# A nanobody against holo-[acyl-carrier protein] synthase

The starting design was a 122-residue nanobody modelled against holo-[acyl-carrier protein] synthase from Actinophytocola oryzae. All structures and binding effects described here were computed, and none was measured.

Target sequence: MDLMSVSRFAKVAAHKRYRTVVFTAAELAEADTMAEPRYTERLAGRFCAKEAVAKALGRGFGQGLSWRDIEVTSDRWGAPTVALHRGARRVADESGVRSVELSVTHQSDLVVCVATALTEERS

Starting nanobody: QVQLQESGGGLVQAGGSLRLSCAASGNTDDIFMSGWYRQAPGKEREFVASINVFDSIDYADSVKGRFTISRDNAKNTVYLQMNSLKPEDTAVYYCAVFVADPDAPYGYPTYWGQGTQVTVSS

A model of the two together, with the target as the first chain:
């Protein structure tokens, strides 16, 4: 589980260079379809989700894992979906994780993210 | 370019405390995440702690509850408070930063300090 203040996130994410480090082109394009305050809330939710996914994989950022290796977008029903690329796919494979499920909730200025790793097999 | 200077290392008895500092200079506005890594003799460099511009913090399991990372943005300085030190914490401690650059390899630090020795006697 991970927690994020939307207002604090907004202050830092105002700098475009930080957004390009954290978010993929697809994530930014999705957010760009939204007006404030939903634009900022969406990006805060995606950042929170990436941190929750990293925790579920058991590896922190800066250890061969970057934020853009974990891509979180919406399916056609609006539910968050996770794609693991490059370092994140490698970490998942090393840990026996097939996929990650997400739940994202907003309340007031807070975003709460829970990530659950689904493993390949039981022994 | 970012230049990093560590300080605060030294010799300490087991159970003691040290506070490391990492002062950053140069193009510091581009720093996205700062961290501490360490390397004991004969071992690979390993992650210790990190803090990013969103104030998200991560620790290696071996130091959780004993080490605390913090940042003073006004001074462009990152700190590592190390409590309850053990002989196993003996290593050269490196400050490292990740910069917000589209062309940088984001999975790995962009700039490193020179390192500061921490020695914990039993």
């Amino acid at each position: 589980m991970d927690l994020m203040s939307v207002s604090r996130f907004a202050k830092v994410a105002a700098h475009k260079r930080y957004r390009t480090v954290v978010f993929t082109a697809a994530e930014l394009a999705e957010a760009d379809t939204m007006a404030e305050p939903r634009y900022t809330e969406r990006l805060a939710g995606r950042f929170c989700a990436k941190e929750a996914v990293a925790k579920a994989l058991g590896r922190g950022f800066g250890q061969g894992l970057s934020w853009r290796d974990i891509e979180v977008t919406s399916d056609r029903w609006g539910a968050p979906t996770v794609a693991l690329h490059r370092g994140a796919r490698r970490v998942a494979d090393e840990s026996g994780v097939r996929s990650v499920e997400l739940s994202v909730t907003h309340q007031s200025d807070l975003v709460v993210c829970v990530a659950t790793a689904l493993t390949e097999e039981r022994s | 370019q970012v230049q990093l200077q560590e300080s605060g290392g030294g010799l300490v008895q087991a159970g003691g405390s040290l506070r490391l500092s990492c002062a950053a200079s140069g193009n510091t506005d581009d720093i996205f995440m700062s961290g501490w890594y360490r390397q004991a003799p004969g071992k690979e460099r390993e992650f210790v702690a990190s803090i990013n511009v969103f104030d998200s913090i991560d620790y290696a399991d071996s130091v959780k509850g004993r080490f605390t990372i913090s940042r003073d943005n006004a001074k462009n300085t990152v700190y590592l408070q190390m409590n309850s030190l053990k002989p196993e914490d003996t290593a050269v401690y490196y400050c490292a930063v990740f910069v917000a650059d589209p062309d940088a390899p984001y999975g790995y630090p962009t700039y490193w300090g020179q390192g500061t020795q921490v020695t914990v006697s039993s």

Residues are numbered sequentially along each chain, without an antibody numbering scheme. In CDR1, the nanobody's F32 lay against target Y18, V21, V22 and W67, and its D30 formed a salt bridge with target R17. In CDR2, V53 and F54 covered the area around target V12, while D55 paired with target R8. CDR3 reached target R17, Y18, V21, G62 and G64, and the framework met target G62 and Q63.

Each variant was made from, and compared with, the best design so far, called the incumbent. All swaps were in the nanobody.

## 1. P109K

P109, in CDR3, had no lasting contact with the target. With lysine there, the nanobody was predicted to bind more tightly, and it became the incumbent.

K109 made no lasting contact either. Elsewhere, nanobody D30, P102 and Y106 gained contacts with target H15, R17 and S66, respectively, while those with target A13 and G64 lapsed. The benefit was probably indirect, perhaps because removing the proline let the loop settle differently.

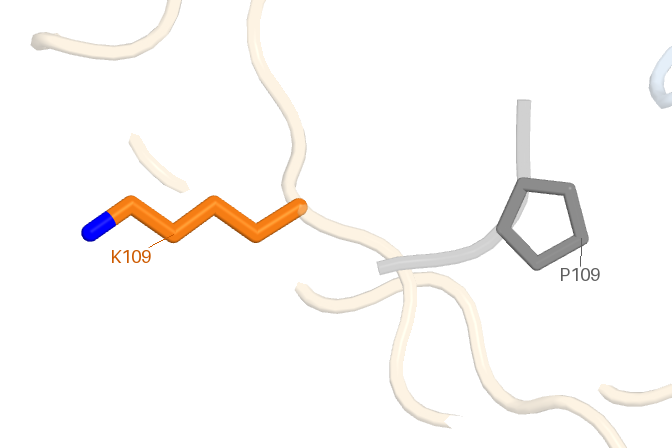
P109K, with the old binder laid onto the new pose, the old side chain gray and the new one orange; target residues, blue in close-ups, are too distant to appear. Here and below, any dashes link polar atoms that lie close in one sampled model; the text follows the consensus of the predictions, so the two can differ.

## 2. F54W

In CDR2, F54 rested against target F9, V12 and F47. Computed binding went down with tryptophan, and the swap was dropped.

W54 kept target V12 and F47 but traded F9 for Y18 and V22. The larger ring may have been too bulky to sit where phenylalanine had.

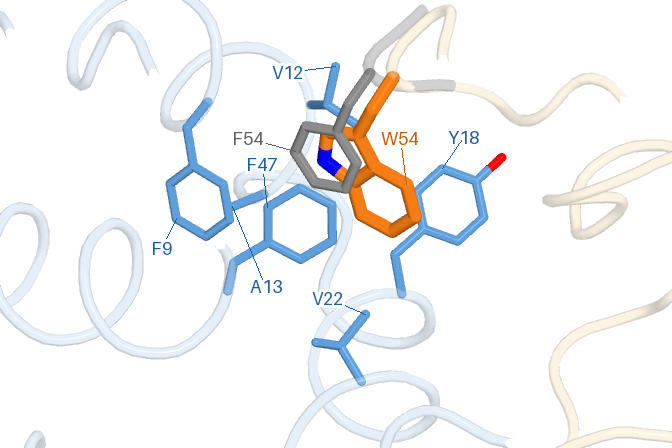
F54W with target F9, V12, Y18, V22 and F47.

## 3. Y106W

Y106, in CDR3, lay against target S66 and R86. The tryptophan variant scored below the incumbent in predicted binding and was set aside.

W106 only grazed those residues and target V21, R68 and D69. A larger, more hydrophobic ring apparently had little to offer this mostly polar patch.

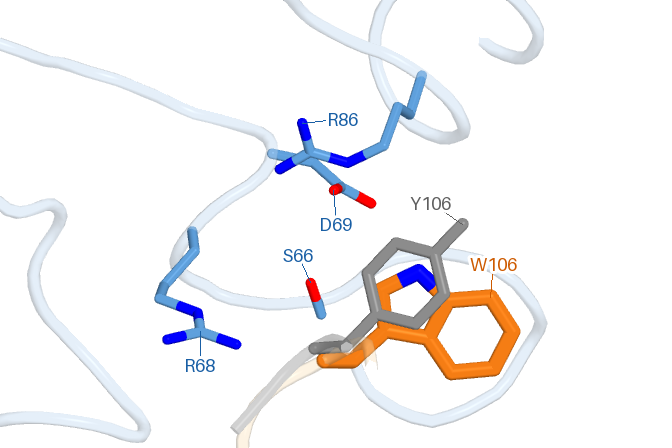
Y106W with target S66, R68, D69 and R86.

## 4. D30Y and Y106T

D30, in CDR1, hydrogen-bonded to target H15 and formed the salt bridge with R17, while nanobody Y106 touched target S66 and R86. Predicted affinity was far lower with the two swaps, and neither was kept.

Y30 leaned against target R17 and Y18 without the aspartate's polar bonds, and T106 merely brushed target S66 and R68. Nanobody I31 also lost its backbone hydrogen bond to target Y18. The missing charge pair was a plausible cause, though the swaps' effects could not be separated.

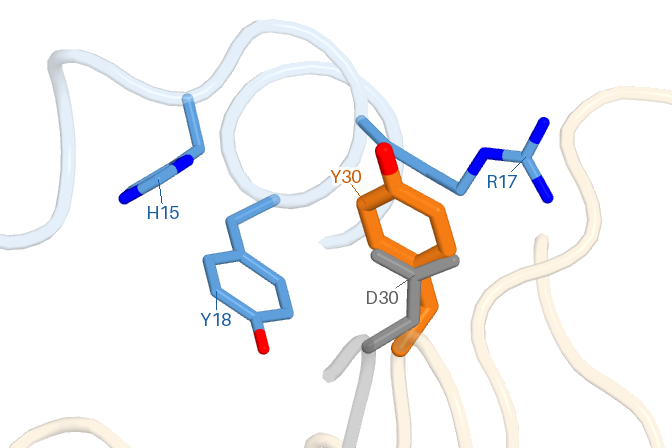
D30Y with target H15, R17 and Y18.

## 5. Y106D

Aspartate replaced the CDR3 tyrosine that lay against target S66 and R86. The modelled interface improved, and this variant took over as the incumbent.

D106 kept the contact with target S66, and nanobody F54 gained a backbone hydrogen bond to target R8. A small acid may have suited the neighborhood of target R68 and R86. However, it formed no salt bridge and sat near the like-charged target D69, so the contacts did not fully explain the gain.

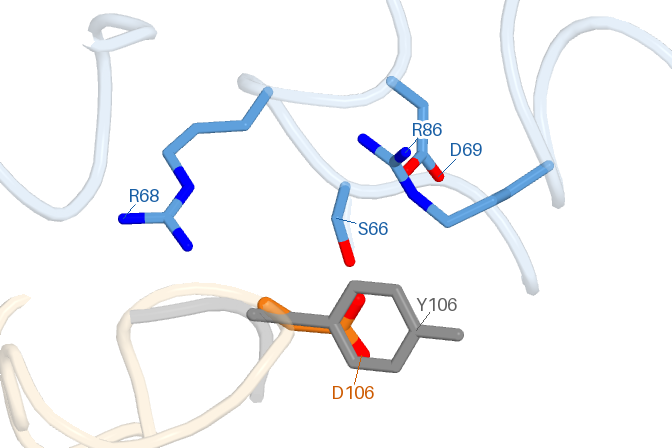
Y106D with target S66, R68, D69 and R86.

## 6. D58S

D58, in CDR2, hydrogen-bonded to target Q63. The serine variant was predicted to bind more weakly and was discarded.

S58 made only glancing contact with target G60 and Q63. The shorter side chain probably could not reach far enough to keep the bond.

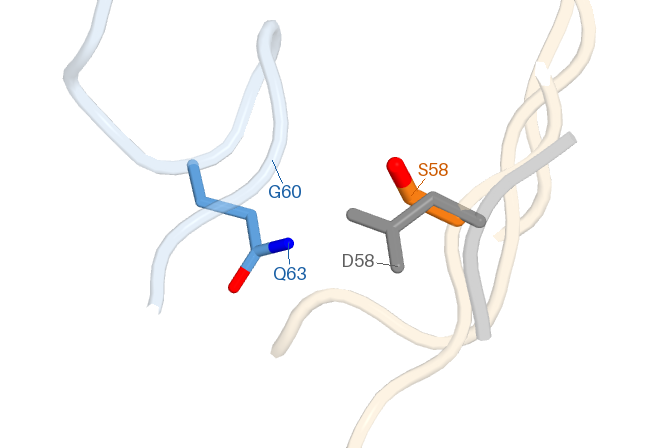
D58S with target G60 and Q63.

## 7. Y108N

Y108, in CDR3, lay against target S66 and W67 and hydrogen-bonded to S66. With asparagine, computed binding went down sharply, so the tyrosine stayed.

N108 hardly reached target S66 and left W67 altogether. New hydrogen bonds from nanobody A100 to target R17 and from D106 to target S66 did not compensate, which suggested that the ring's packing mattered.

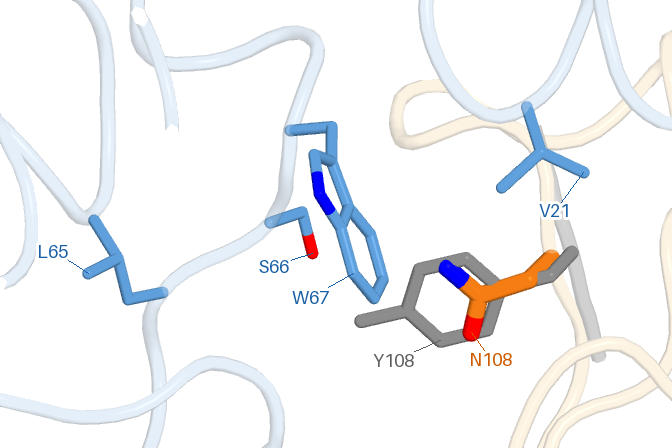
Y108N with target V21, L65, S66 and W67.

## 8. F32P

F32, in CDR1, sat among target Y18, V21, V22 and W67. The modelled interface deteriorated severely with proline, and the incumbent stood.

P32 touched target Y18 and V21 but neither V22 nor W67. Amid other rearrangements, nanobody I31 and D58 lost their hydrogen bonds to target Y18 and Q63. Proline was probably too small for this hydrophobic site and may also have strained the loop.

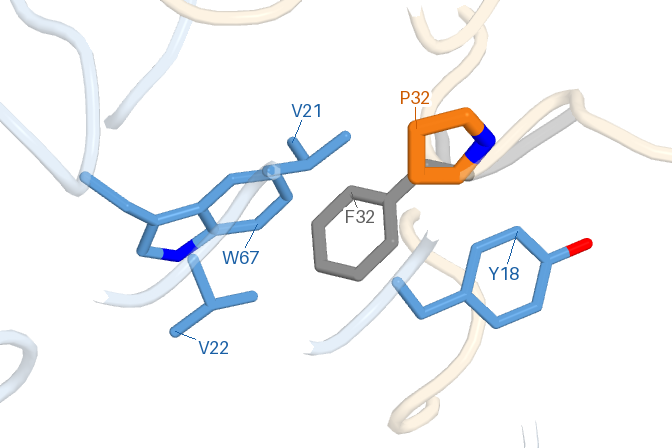
F32P with target Y18, V21, V22 and W67.

## 9. V53L and D58N

Both swaps were in CDR2, where V53 rested against target V12 and Y18, and D58 bonded to target Q63. The variant scored far below the incumbent in predicted binding and was not retained.

L53 kept the valine's partners, while N58 bonded to target E51 instead of Q63. In CDR1, the hydrogen bonds from D30 to target H15 and from I31 to target Y18 disappeared, as did F32's contact with target V22. Either swap could have displaced that loop.

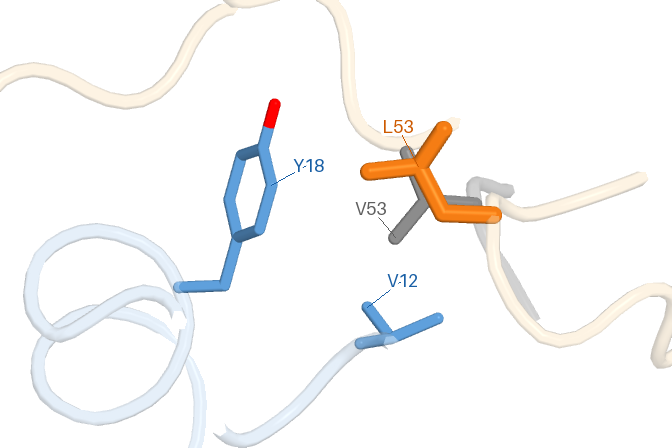
V53L with target V12 and Y18.

## 10. F32S

Serine replaced the CDR1 phenylalanine lodged among target Y18, V21, V22 and W67. Predicted affinity was much lower, and the swap was rejected.

S32 still met target Y18 and W67 but lost both valines, and nanobody M33 moved from target W67 to F61. As with proline, a small side chain apparently left the hydrophobic site underfilled.

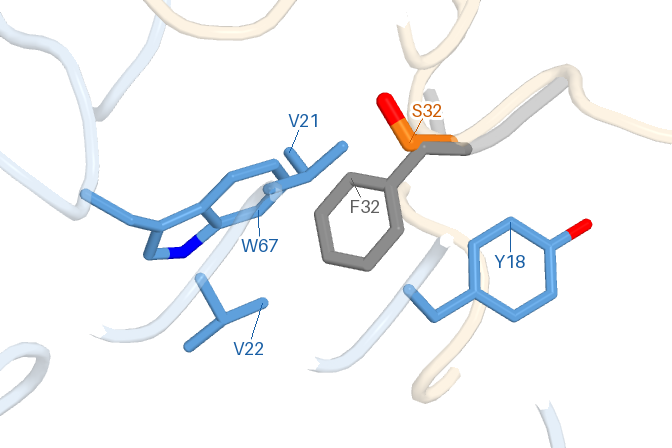
F32S with target Y18, V21, V22 and W67.

## 11. N52D and S56N

In CDR2, N52 lightly touched target E51 and W67, and S56 just reached E51. Computed binding went up, and both swaps were carried into the new incumbent.

The contacts offered no explanation. D52 sat close to target E51, a pairing of like charges that would normally repel, and N56 only skimmed target F47 and E51. An effect on loop shape was possible, but neither swap could be credited individually.

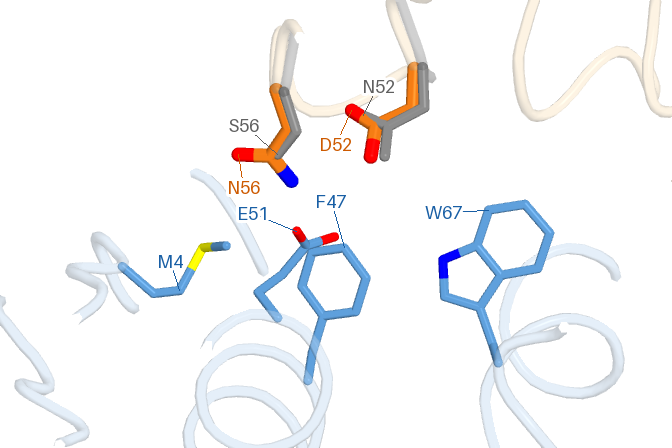
N52D and S56N with target M4, F47, E51 and W67.

## 12. V53L

Leucine was introduced alone in place of the CDR2 valine that touched target V12 and Y18. This variant was predicted to bind far more weakly, and valine remained.

L53 had the same partners, but nanobody I31 again lost its bond to target Y18, and F32 its contact with target V22. Nanobody Y108 also left target W67. The longer side chain probably crowded the interface, which could also account for the loss in variant 9.

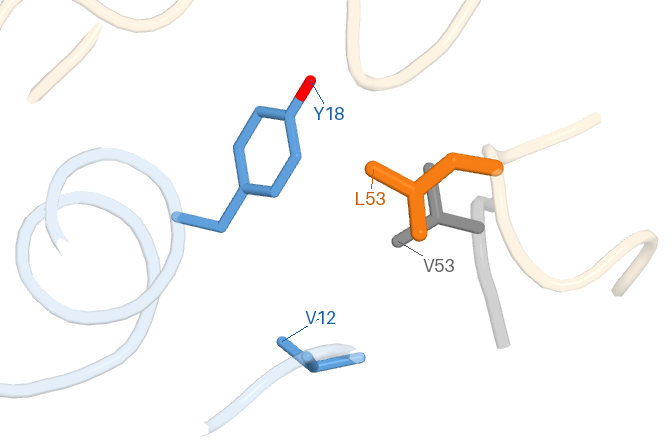
V53L with target V12 and Y18.

## 13. Y108H

In the incumbent, CDR3's Y108 lay against target V21, S66 and W67 and hydrogen-bonded to S66. Histidine made the modelled interface deteriorate greatly and was not adopted.

H108 preserved the hydrogen bond but none of the packing. Together with the asparagine result, this implied that the position needed tyrosine's broad ring as well as any polar bond.

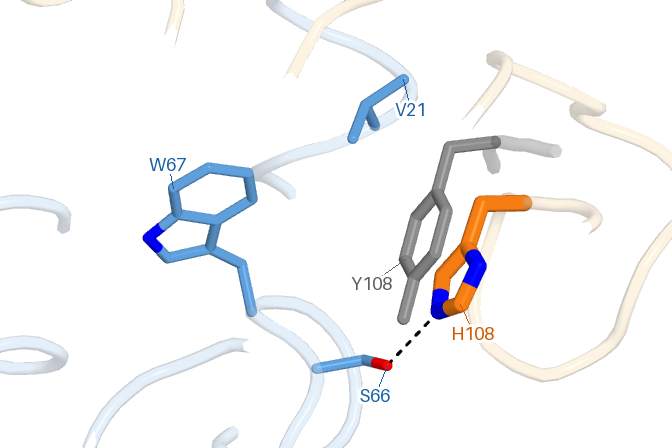
Y108H with target V21, S66 and W67.

## 14. F32E and Y108R

F32 in CDR1 and Y108 in CDR3 both touched target V21 and W67, with F32 also covering Y18 and V22, and Y108 bonding to S66. Computed binding went down steeply, and both aromatics were retained.

E32 touched only target W67, and R108 bonded to the backbone of target F61 instead of packing. Charged side chains probably suited this hydrophobic surface poorly, although each swap's share was unknown.

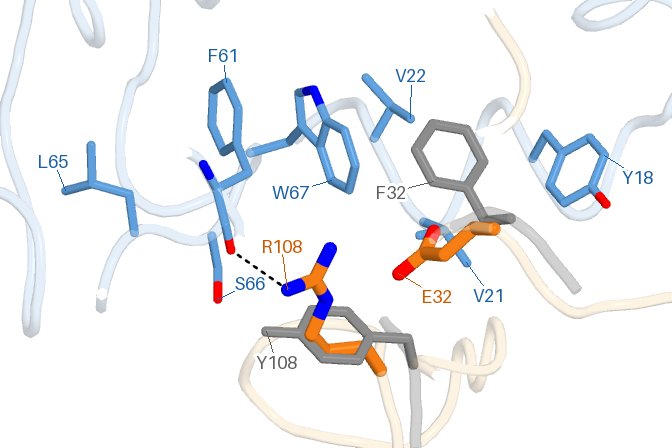
F32E and Y108R with target Y18, V21, V22, F61, S66 and W67.

## 15. F54V

Valine replaced the CDR2 phenylalanine that rested against target F9, V12 and F47. Predicted affinity was about the same, and the incumbent was kept.

V54 touched target K11 and F47 and made a backbone hydrogen bond to R8. Nanobody V53 gained a backbone bond to target K11, and F32 took over its contact with target V12, but D55 lost its salt bridge to target R8. Gains and losses seemed to cancel, so this position tolerated a smaller side chain better than a larger one.

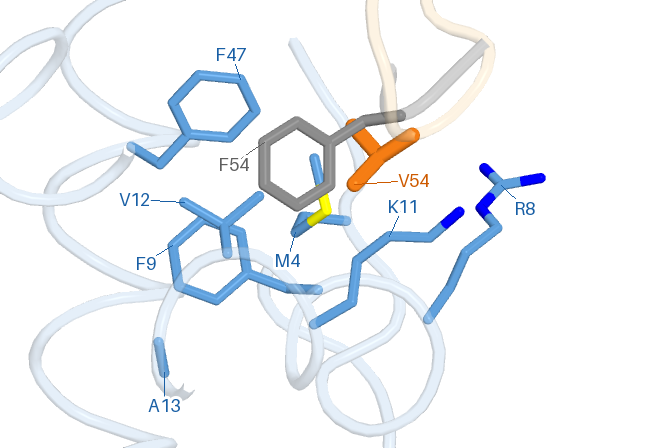
F54V with target R8, F9, K11, V12 and F47.

## 16. D30S

D30, in CDR1, held target H15 by a hydrogen bond and R17 by a salt bridge. With serine, the variant scored below the incumbent in predicted binding and went no further.

S30 kept only faint contact with target R17 and Y18, and nanobody P102 also lost R17. This single swap supported the inference that the aspartate helped anchor the loop.

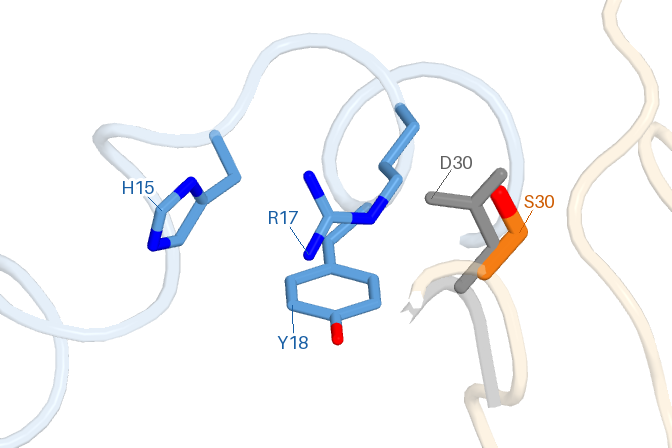
D30S with target H15, R17 and Y18.

## 17. F32L and Y108W

F32 covered target Y18, V21, V22 and W67, while nanobody Y108 met target V21, S66 and W67. The double variant was predicted to bind more weakly and was dropped.

L32 kept every partner except target V22. W108 spread across target F61, G62, L65, S66 and W67 but lost V21 and the hydrogen bond to S66. Retaining hydrophobic bulk may explain why the loss was milder than with earlier swaps at these positions.

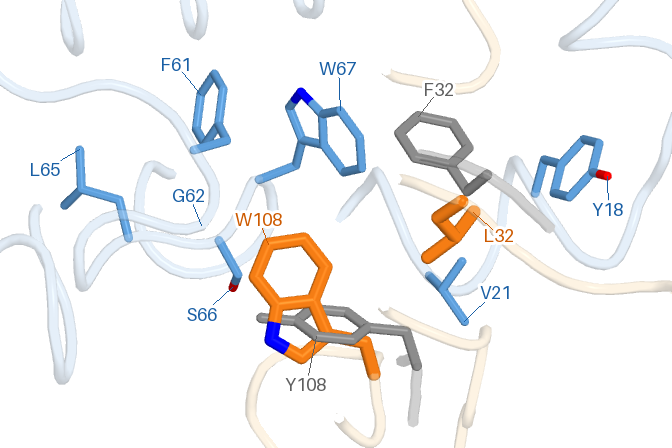
F32L and Y108W with target Y18, V21, F61, L65, S66 and W67.

## 18. D29Y

D29, in CDR1, bonded to target H15 through a backbone hydrogen bond. Computed binding was essentially unchanged with tyrosine, and the incumbent stayed.

Y29 lay against target H15, hydrogen-bonded to it and made a backbone bond to target Y18. The contacts did not explain why this added packing brought no gain.

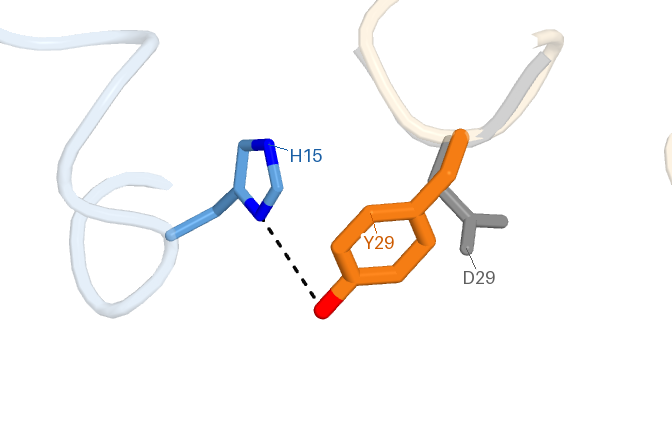
D29Y with target H15.

## The final design and what the target favors

The best design was variant 11, carrying N52D, S56N, Y106D and P109K. It was predicted to bind far more tightly than the start, and its interface was modelled with confidence.

Final nanobody: QVQLQESGGGLVQAGGSLRLSCAASGNTDDIFMSGWYRQAPGKEREFVASIDVFDNIDYADSVKGRFTISRDNAKNTVYLQMNSLKPEDTAVYYCAVFVADPDAPDGYKTYWGQGTQVTVSS

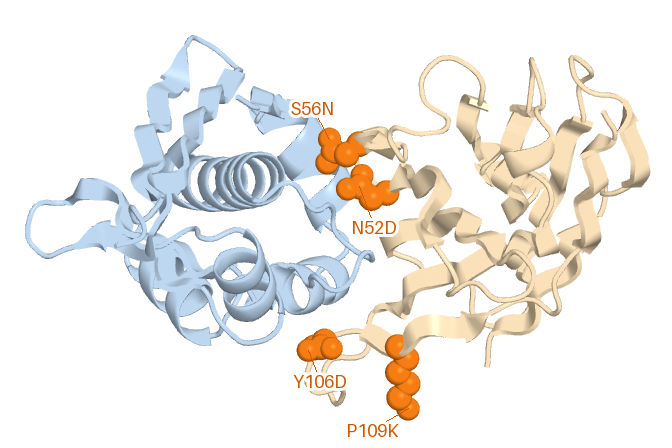
The whole final complex, with the target pale blue, the binder pale orange and the side chains that differ from the start as orange spheres.

The predictions favored aromatic cover of the hydrophobic surface formed by target Y18, V21, V22 and W67, supplied by nanobody F32 and Y108. They also favored a compact valine at nanobody position 53, an aspartate at 30 facing target H15 and R17, and an aspartate at 58 reaching target Q63. Nanobody position 54 accepted phenylalanine or valine, and 29 accepted aspartate or tyrosine.

The predicted gains came from outside that hydrophobic core: aspartate at nanobody position 106, lysine at 109, and D52 with N56 as a pair, none fully explained by direct contacts. The predictions argued against small or polar replacements for F32 and Y108, against removing the acid at 30 or 58, and against extra bulk at 53, 54 or 106.